Biochemist: The target is an HPt domain-containing protein from Flavobacteriales. Its largely helical site sets oily side chains beside lysines and glutamates, so an antibody Fv must cover the grease without stranding charges. What does that take?

Target sequence: MEKLYSLDFVREMAGGNEEFVKQLLELFVQTVPESVDLINKHYANNDFDALGKEAHKLKSTISTVQIPSFIDKIKEMEEIGKTGTGLERLPVLMEEFNATIPKAVEQVKEEL

Starting Fv: VH: QVQLQHSGGGLEQPGGSLRISCAASGFTSSVYTSSWVRQAPGKGLQWVSTIFDSSGYTHYADSVRGRFTVSRDTSKNMVYLQMNSLRVEDTALYYCVKWVNFFGFWGQGTLVTVSS VL: DIQMTQSPATLSVSPGETVTLSCRASQSIGDLLAWYRHKAGQAPMILVSGADWRESGAPARFSGSGYGTEFTLTITSLQSEDFAVYYCLQEFLLSLTFGQGTKVEVK

Predicted starting complex, target first:
């Protein structure tokens, strides 16, 4: 199974503190599903400003575990919500979001 | 509306103990991390301690390790800082910060003065 | 440990001026950088998160930029409430590492 994330950044930042790395992964597993649910809710309600704000919060979390396939896409979702431009991209981004982020959460759970 | 209410604080002698606390309300997320940050007179902001509220994992600045204990009561949405073996250098305005992911909500602070 | 270095330490300016504050991290932190304004007697106020995202409640005159080790906060057309101390903060939760602060004061 292809690994969707990298721990290299968080391990470097933690300076070898593997218990702290574990705590960040647990935080990721606990909080990201809430953000996924909120983003889908906002998308369904056409609340693109709220979608962009939730994408911003999620961006910081996924930058920590570095999901290379989605770093740029979460930034695009954030910008679309912020500006209201590029809305035609959201259906594809949402499909990729729902295919990628929940799977990354399941993979991280296996490390715990 | 997110609100952080500080309590405790006050004057203590060197070698004494004091407990300060922070109550949170208005949060929509149930998962967070809490920190104490202090500012001594004429100084900048200095991190003191962090607790991951769900797991109870704690980490401390070197200057307070072994003397201060951060704890929480998740049912009351409270965070505590037990400060033992107080020193004059611990005199500061103590802020609690509650983190939802990486976004911090700051209280107004409580003053701790350590003086003979 | 990551060290955050701010410059300048003090900036003396007039209202209406545009200023740029700098923050340097001792190792790459990506975009995990926040800027705070701290006025005496008040809680610190977040202005920017993720290096360049202006937070709700922060006036439009504030903008942040940077990635890796070098970050800036720009304040256009300074207002009276902007004379305060500004801190950068790396957002990694293990230990909250603040810069030493930049004091912006009236000339």
């Amino acid at each position: 199974m292809e690994k969707l994330y990298s721990l290299d950044f968080v391990r470097e930042m933690a300076g070898g503190n593997e218990e702290f790395v574990k705590q960040l992964l647990e935080l990721f597993v606990q909080t990201v599903p809430e953000s996924v649910d909120l983003i889908n809710k906002h998308y369904a309600n056409n609340d693109f400003d709220a979608l962009g704000k939730e994408a911003h919060k999620l961006k910081s979390t996924i930058s920590t575990v570095q999901i290379p396939s989605f770093i740029d896409k979460i930034k695009e979702m954030e910008e679309i919500g912020k500006t209201g431009t590029g809305l035609e991209r959201l259906p594809v981004l949402m499909e990729e979001f729902n295919a990628t982020i929940p799977k990354a959460v399941e993979q991280v759970k296996e490390e715990l | 509306q997110v609100q952080l209410q500080h309590s405790g604080g006050g004057l203590e002698q060197p070698g004494g103990s004091l407990r300060i606390s922070c109550a949170a309300s208005g949060f929509t997320s149930s998962v967070y991390t809490s920190s104490w940050v202090r500012q001594a007179p004429g100084k900048g902001l200095q991190w003191v301690s962090t607790i991951f509220d769900s797991s109870g994992y704690t980490h401390y600045a070197d200057s307070v390790r072994g003397r201060f204990t951060v704890s929480r009561d998740t049912s009351k949405n409270m965070v505590y800082l037990q400060m033992n073996s107080l020193r004059v250098e611990d005199t500061a305005l103590y802020y609690c910060v509650k983190w939802v992911n990486f976004f911090g909500f700051w209280g107004q602070g409580t003053l701790v003065t350590v003086s003979s | 440990d990551i060290q955050m270095t701010q410059s300048p330490a003090t900036l003396s300016v007039s209202p209406g001026e545009t200023v740029t504050l700098s923050c340097r991290a001792s190792q790459s932190i990506g975009d995990l950088l926040a800027w705070y304004r701290h006025k005496a007697g008040q809680a610190p106020m977040i202005l920017v998160s993720g290096a360049d995202w202006r937070e709700s409640g922060a006036p439009a005159r504030f903008s942040g930029s940077g990635y890796g080790t070098e970050f800036t906060l720009t304040i256009t057309s300074l207002q009276s409430e902007d004379f305060a101390v500004y801190y950068c903060l790396q957002e990694f939760l293990l230990s909250l590492t603040f810069g030493q602060g930049t004091k912006v004061e009236v000339k």

Structural biologist: Every structure here, and every verdict on binding, is computed rather than measured. Numbering runs sequentially along each chain. H: and L: mark the binder's heavy and light chains, and unprefixed residues are the target's.

Biochemist: The first trial is H:N101G in CDR-H3, where the asparagine hydrogen-bonds to Thr31. Which ranks higher, the variant or the starting design?

Structural biologist: Neither; their predicted binding looks equivalent. Glycine makes no steady contact, so that hydrogen bond seems to be worth little. The starting design remains the incumbent, our best so far.

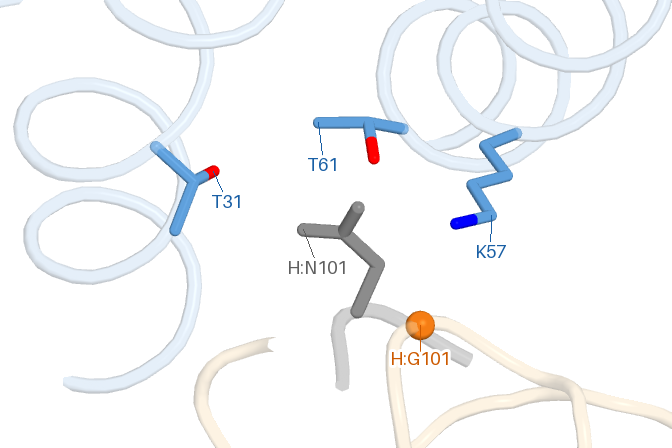
H:N101G near Thr31, Lys57 and Thr61, with the old side chain gray, the new one orange and target residues blue. Each close-up shows one of several predicted models, with close polar atoms joined by dashes; the text counts only contacts that most of the models share.

Biochemist: H:Tyr57 in CDR-H2 hydrogen-bonds to Asn17 and lies against Glu19, Phe20 and Gln23. Does H:Y57K help or harm?

Structural biologist: It harms predicted binding badly and is dropped. The lysine cannot be placed with confidence, so I can only infer that a flexible, charged chain is a poor substitute for a broad ring.

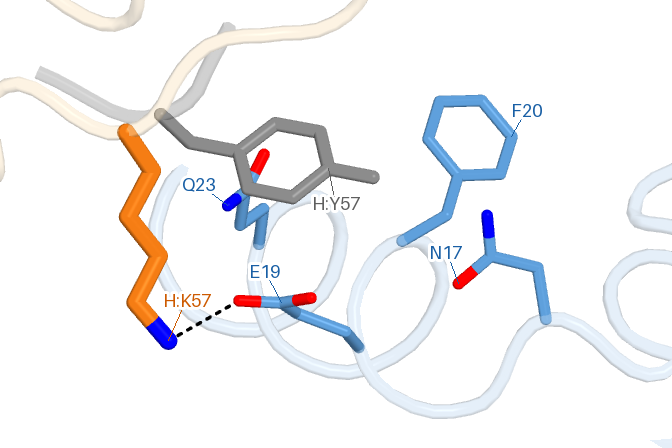
H:Y57K with Asn17, Glu19, Phe20 and Gln23.

Biochemist: H:Ser54, in the same loop, only grazes Gln30. Does H:S54N loosen the hold?

Structural biologist: No, the predicted hold is unaffected, and the incumbent stays. Asparagine gains a hydrogen bond to Gln30 while H:Tyr57 loses its bond to Asn17, perhaps an even trade.

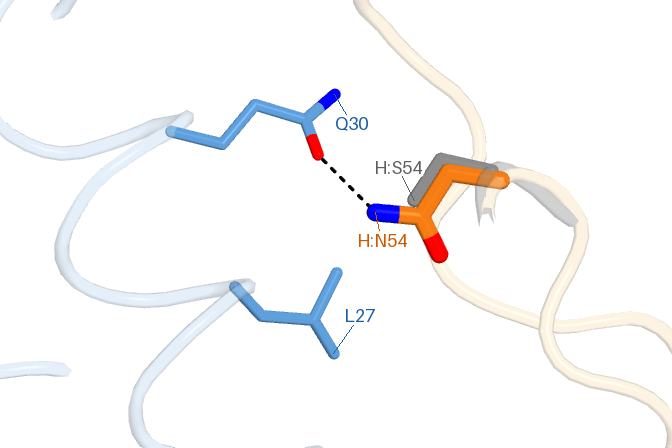
H:S54N beside Leu27 and Gln30.

Biochemist: H:Phe52, also in CDR-H2, rests on Phe20, Gln23 and Leu24. True or false: H:F52L strengthens binding.

Structural biologist: False; computed binding is essentially unchanged, so phenylalanine stays. Leucine only brushes Gln23 and Leu27, and the H:Tyr57 bond to Asn17 goes. However, L:Leu94 now reaches Leu24, which may compensate for the missing ring.

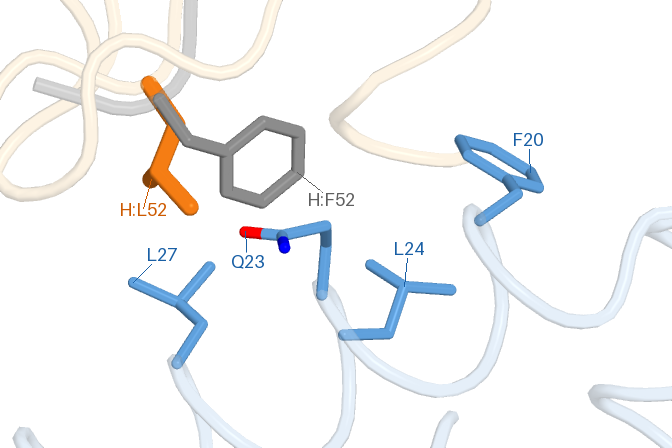
H:F52L among Phe20, Gln23, Leu24 and Leu27.

Biochemist: L:Gln90 in CDR-L3 is at the edge of contact with Met13. Does L:Q90L make a better binder?

Structural biologist: Yes, it is predicted to be better and becomes the incumbent. Leucine packs against Met13, joining L:Ile2, L:Ile29 and L:Phe92. Hydrocarbon probably suits that nonpolar cluster better than an amide does, even though L:Leu32 lets go of Ser60 and L:Phe92 of Ala14.

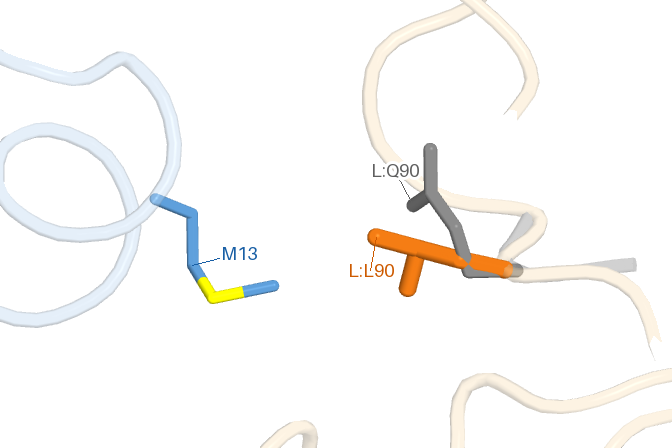
L:Q90L next to Met13.

Biochemist: H:Tyr32 in CDR-H1 lies across Leu27, Gln30 and Thr31. How does H:Y32W rank against the incumbent?

Structural biologist: They look equivalent in the predictions, so we keep tyrosine. Tryptophan has no stable contact with the target, and the contacts don't explain why that costs nothing.

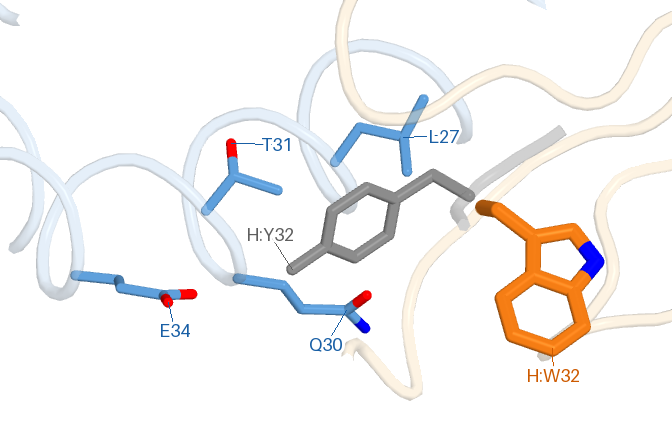
H:Y32W with Leu27, Gln30, Thr31 and Glu34.

Biochemist: In the incumbent, H:Phe52 sits against Phe20 and Gln23. Is H:F52Y a help or a harm?

Structural biologist: A large harm to predicted binding, and it is discarded. Tyrosine keeps both contacts, and others even appear: H:His59 with Phe20, L:Leu32 with Ser60 and L:Leu93 with Thr64. Since leucine is tolerated here, I suspect the cost lies in fitting a polar hydroxyl into oily surroundings.

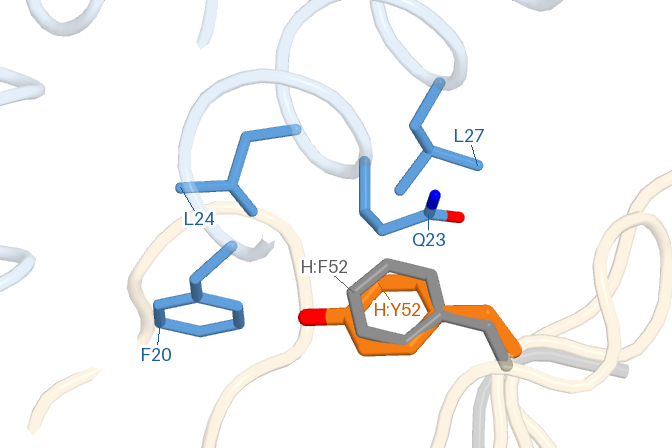
H:F52Y among Phe20, Gln23, Leu24 and Leu27.

Biochemist: L:Gly30 in CDR-L1 scarcely reaches Phe9. Does L:G30N reduce the hold?

Structural biologist: No, the modelled hold becomes firmer, and this is the new incumbent. Asparagine lies against Phe9, probably covering ring surface that glycine, with no side chain, leaves open.

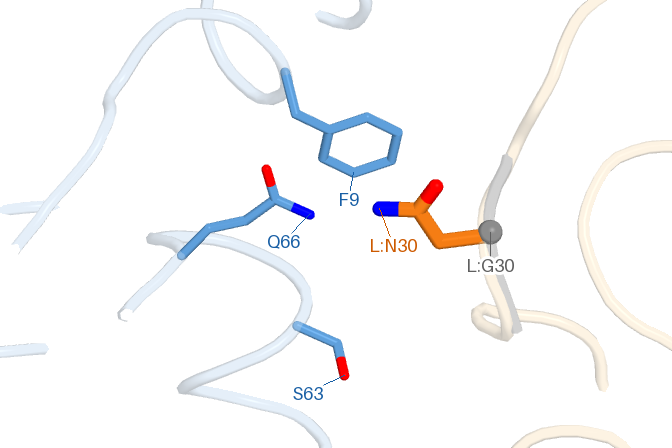
L:G30N with Phe9, Ser63 and Gln66.

Biochemist: This trial pairs H:D53E with H:N101G. H:Asp53 in CDR-H2 has no steady contact, and H:Asn101 now just skims Lys57. True or false: the pair strengthens binding.

Structural biologist: True, predicted binding improves, and both swaps enter the incumbent. Glutamate still has no steady partner, and glycine only skims Lys57 and Ser60. Elsewhere, H:Ser30 gains a hydrogen bond to Glu34, while H:Phe102 leaves Thr61. The loops may settle differently, but I can't credit either swap alone: H:N101G was neutral in an earlier background, and H:D53E has no separate trial.

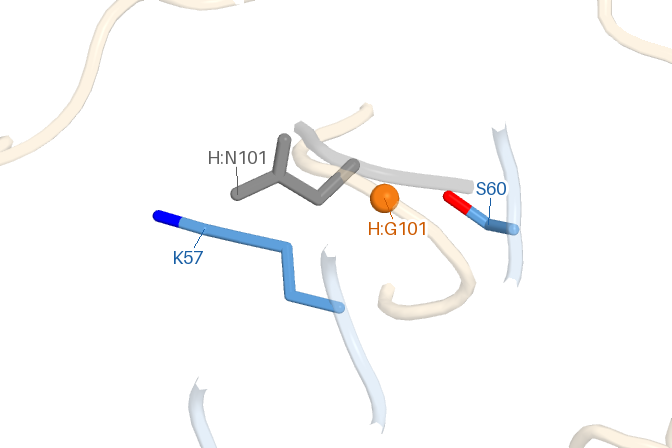
H:N101G near Lys57 and Ser60.

Biochemist: L:Asp31 in CDR-L1 forms a salt bridge with Lys59. Is the L:D31N version a better binder?

Structural biologist: No, it is predicted to be far poorer, so aspartate stays. Asparagine loses the bridge and merely brushes Ser63, and L:Trp53 slips off Lys53. The two side chains are nearly the same size, which points to the negative charge as what matters.

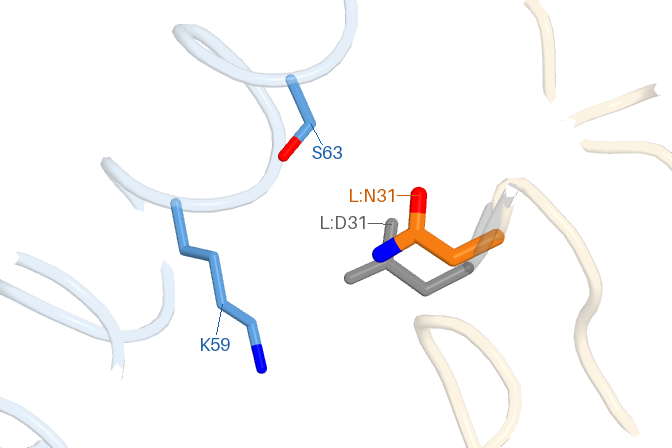
L:D31N with Lys59 and Ser63.

Biochemist: H:Tyr32 now contacts Leu27 and Thr31. Which binds more strongly, H:Y32R or the incumbent?

Structural biologist: The incumbent, by prediction, and it stays. Arginine keeps Leu27 and forms a salt bridge with Glu34, but H:Ser30 loses its bond to that glutamate. Tryptophan gave up the tyrosine's contacts harmlessly, so the trouble may be the charge, whose bridge might not repay the cost of shedding water.

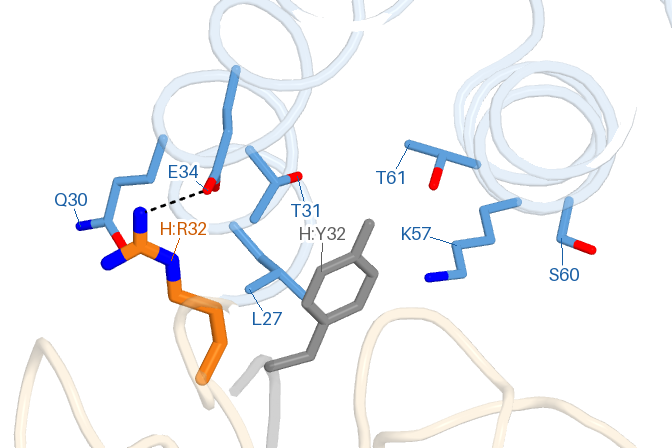
H:Y32R with surrounding residues including Leu27, Thr31, Glu34 and Lys57.

Biochemist: Next come H:Y57T and L:L93N together. H:Tyr57 lies on Glu19 and Gln23, and L:Leu93 in CDR-L3 on Leu24. Do they help or harm?

Structural biologist: They do great harm to computed binding, and neither is kept. Threonine touches and hydrogen-bonds to Gln23 but leaves Glu19, while asparagine hardly reaches Leu24. Lost packing is a plausible cause and fits the lysine result at H:57, but either swap could be responsible.

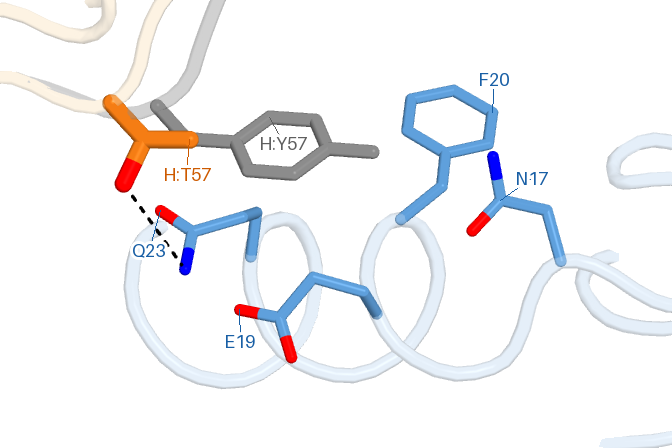
H:Y57T with Asn17, Glu19, Phe20 and Gln23.

Biochemist: H:Gly101 skims Lys57 and Ser60, and the framework residue L:Ser49 hydrogen-bonds to His56. Does H:G101S with L:S49G weaken the hold?

Structural biologist: Yes, the predicted hold is sharply reduced, and the incumbent stands. H:Ser101 only grazes Lys57 and Thr61, L:Gly49 loses the hydrogen bond to His56, and the H:Ser30 bond to Glu34 disappears too. The missing hydroxyl at L:49 may matter, though this trial cannot separate the swaps.

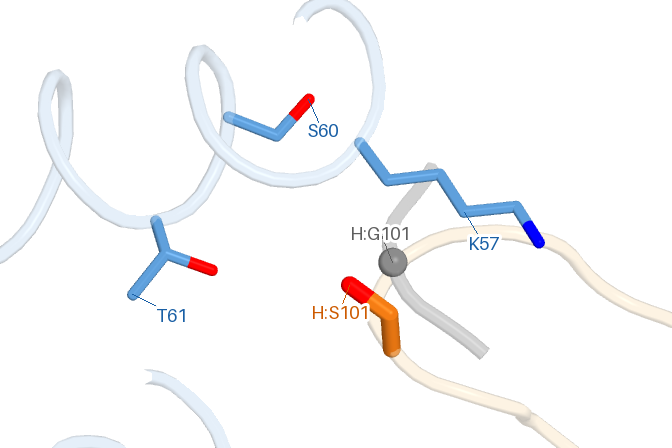
H:G101S near Lys57, Ser60 and Thr61.

Biochemist: L:Phe92 in CDR-L3 touches Val10, Met13, Phe20, Leu24 and Thr64. True or false: L:F92L strengthens binding.

Structural biologist: False; predicted binding gets weaker, so the ring stays. Leucine retains only Met13. L:Leu90 also loses Met13, and H:Ser30 its bond to Glu34. Leucine is suitably oily but apparently too small to span this patch.

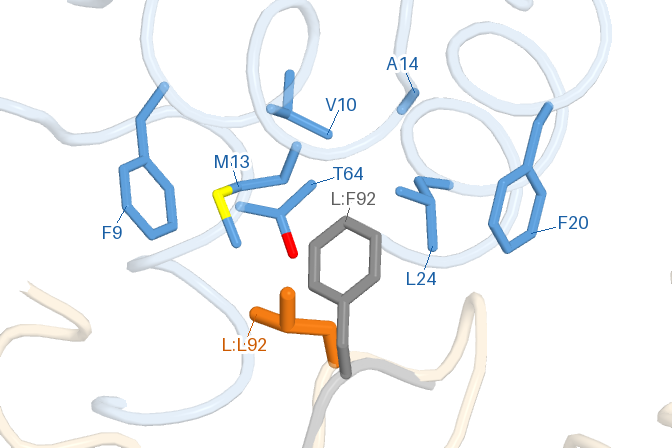
L:F92L amid residues including Val10, Met13, Phe20, Leu24 and Thr64.

Biochemist: In the incumbent, H:Ser54 hydrogen-bonds to Gln30. Would H:S54R give a better binder?

Structural biologist: No, they are predicted to be on par, and serine remains. Arginine rests against Gln30 without the hydrogen bond. With asparagine also tolerated, this position seems undemanding.

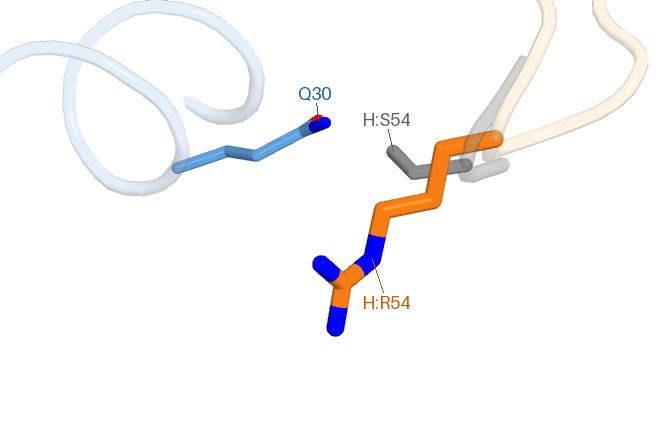
H:S54R beside Gln30.

Biochemist: L:Gly50 in CDR-L2 makes glancing contact with His56 and Lys59. Where does L:G50H rank against the incumbent?

Structural biologist: Far below it in predicted binding, so glycine stays. Histidine presses against Lys59 and Ser60 and hydrogen-bonds to Ser60, but the L:Asp31 bridge to Lys59 and the L:Trp53 contact with Lys53 both vanish. L:D31N lost those same contacts, which suggests the added bulk disrupts something more valuable than it supplies.

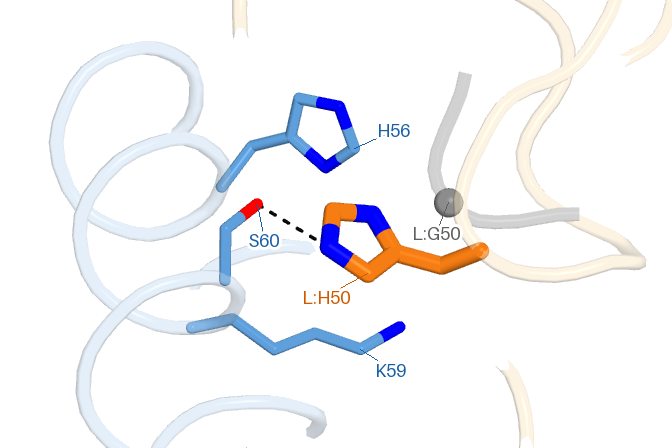
L:G50H with His56, Lys59 and Ser60.

Biochemist: Which design comes out best overall?

Structural biologist: The one carrying L:Q90L, L:G30N, H:D53E and H:N101G. It is predicted to bind far better than the start, and its interface is modelled with confidence.

Final Fv: VH: QVQLQHSGGGLEQPGGSLRISCAASGFTSSVYTSSWVRQAPGKGLQWVSTIFESSGYTHYADSVRGRFTVSRDTSKNMVYLQMNSLRVEDTALYYCVKWVGFFGFWGQGTLVTVSS VL: DIQMTQSPATLSVSPGETVTLSCRASQSINDLLAWYRHKAGQAPMILVSGADWRESGAPARFSGSGYGTEFTLTITSLQSEDFAVYYCLLEFLLSLTFGQGTKVEVK

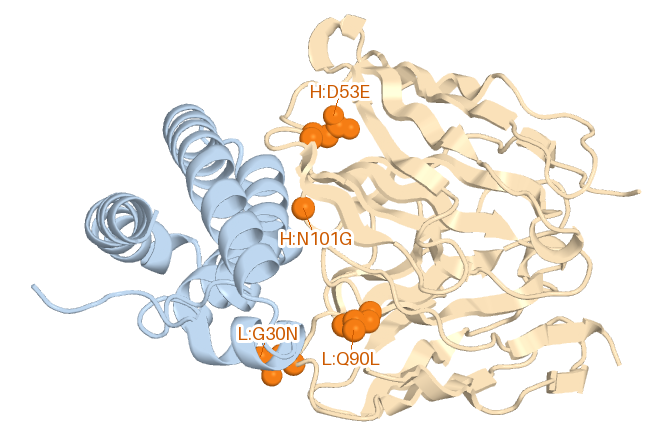
The whole final complex, with the target pale blue, the binder pale orange and side chains that differ from the start as orange spheres.

Biochemist: So what does this target want from a binder?

Structural biologist: The predictions favor close packing over Phe9, Met13, Phe20 and Leu24. That means leucine at L:90, a large ring at L:92, asparagine over glycine at L:30, and a nonpolar side chain, phenylalanine or leucine, at H:52. Tyrosine at H:57 is favored against Glu19 and Gln23.

On the polar side, they favor a negative charge at L:31 for Lys59, with glycine at L:50 leaving room for that bridge. L:Leu93, L:Ser49 and the pair H:Glu53 and H:Gly101 look worth keeping, though that evidence comes from combined swaps. H:54 has latitude.

They argue against tyrosine at H:52, lysine at H:57, arginine at H:32, a neutral amide at L:31, bulk at L:50 and a smaller side chain at L:92. A new hydrogen bond or salt bridge is not enough for a predicted gain, especially when it displaces an existing one.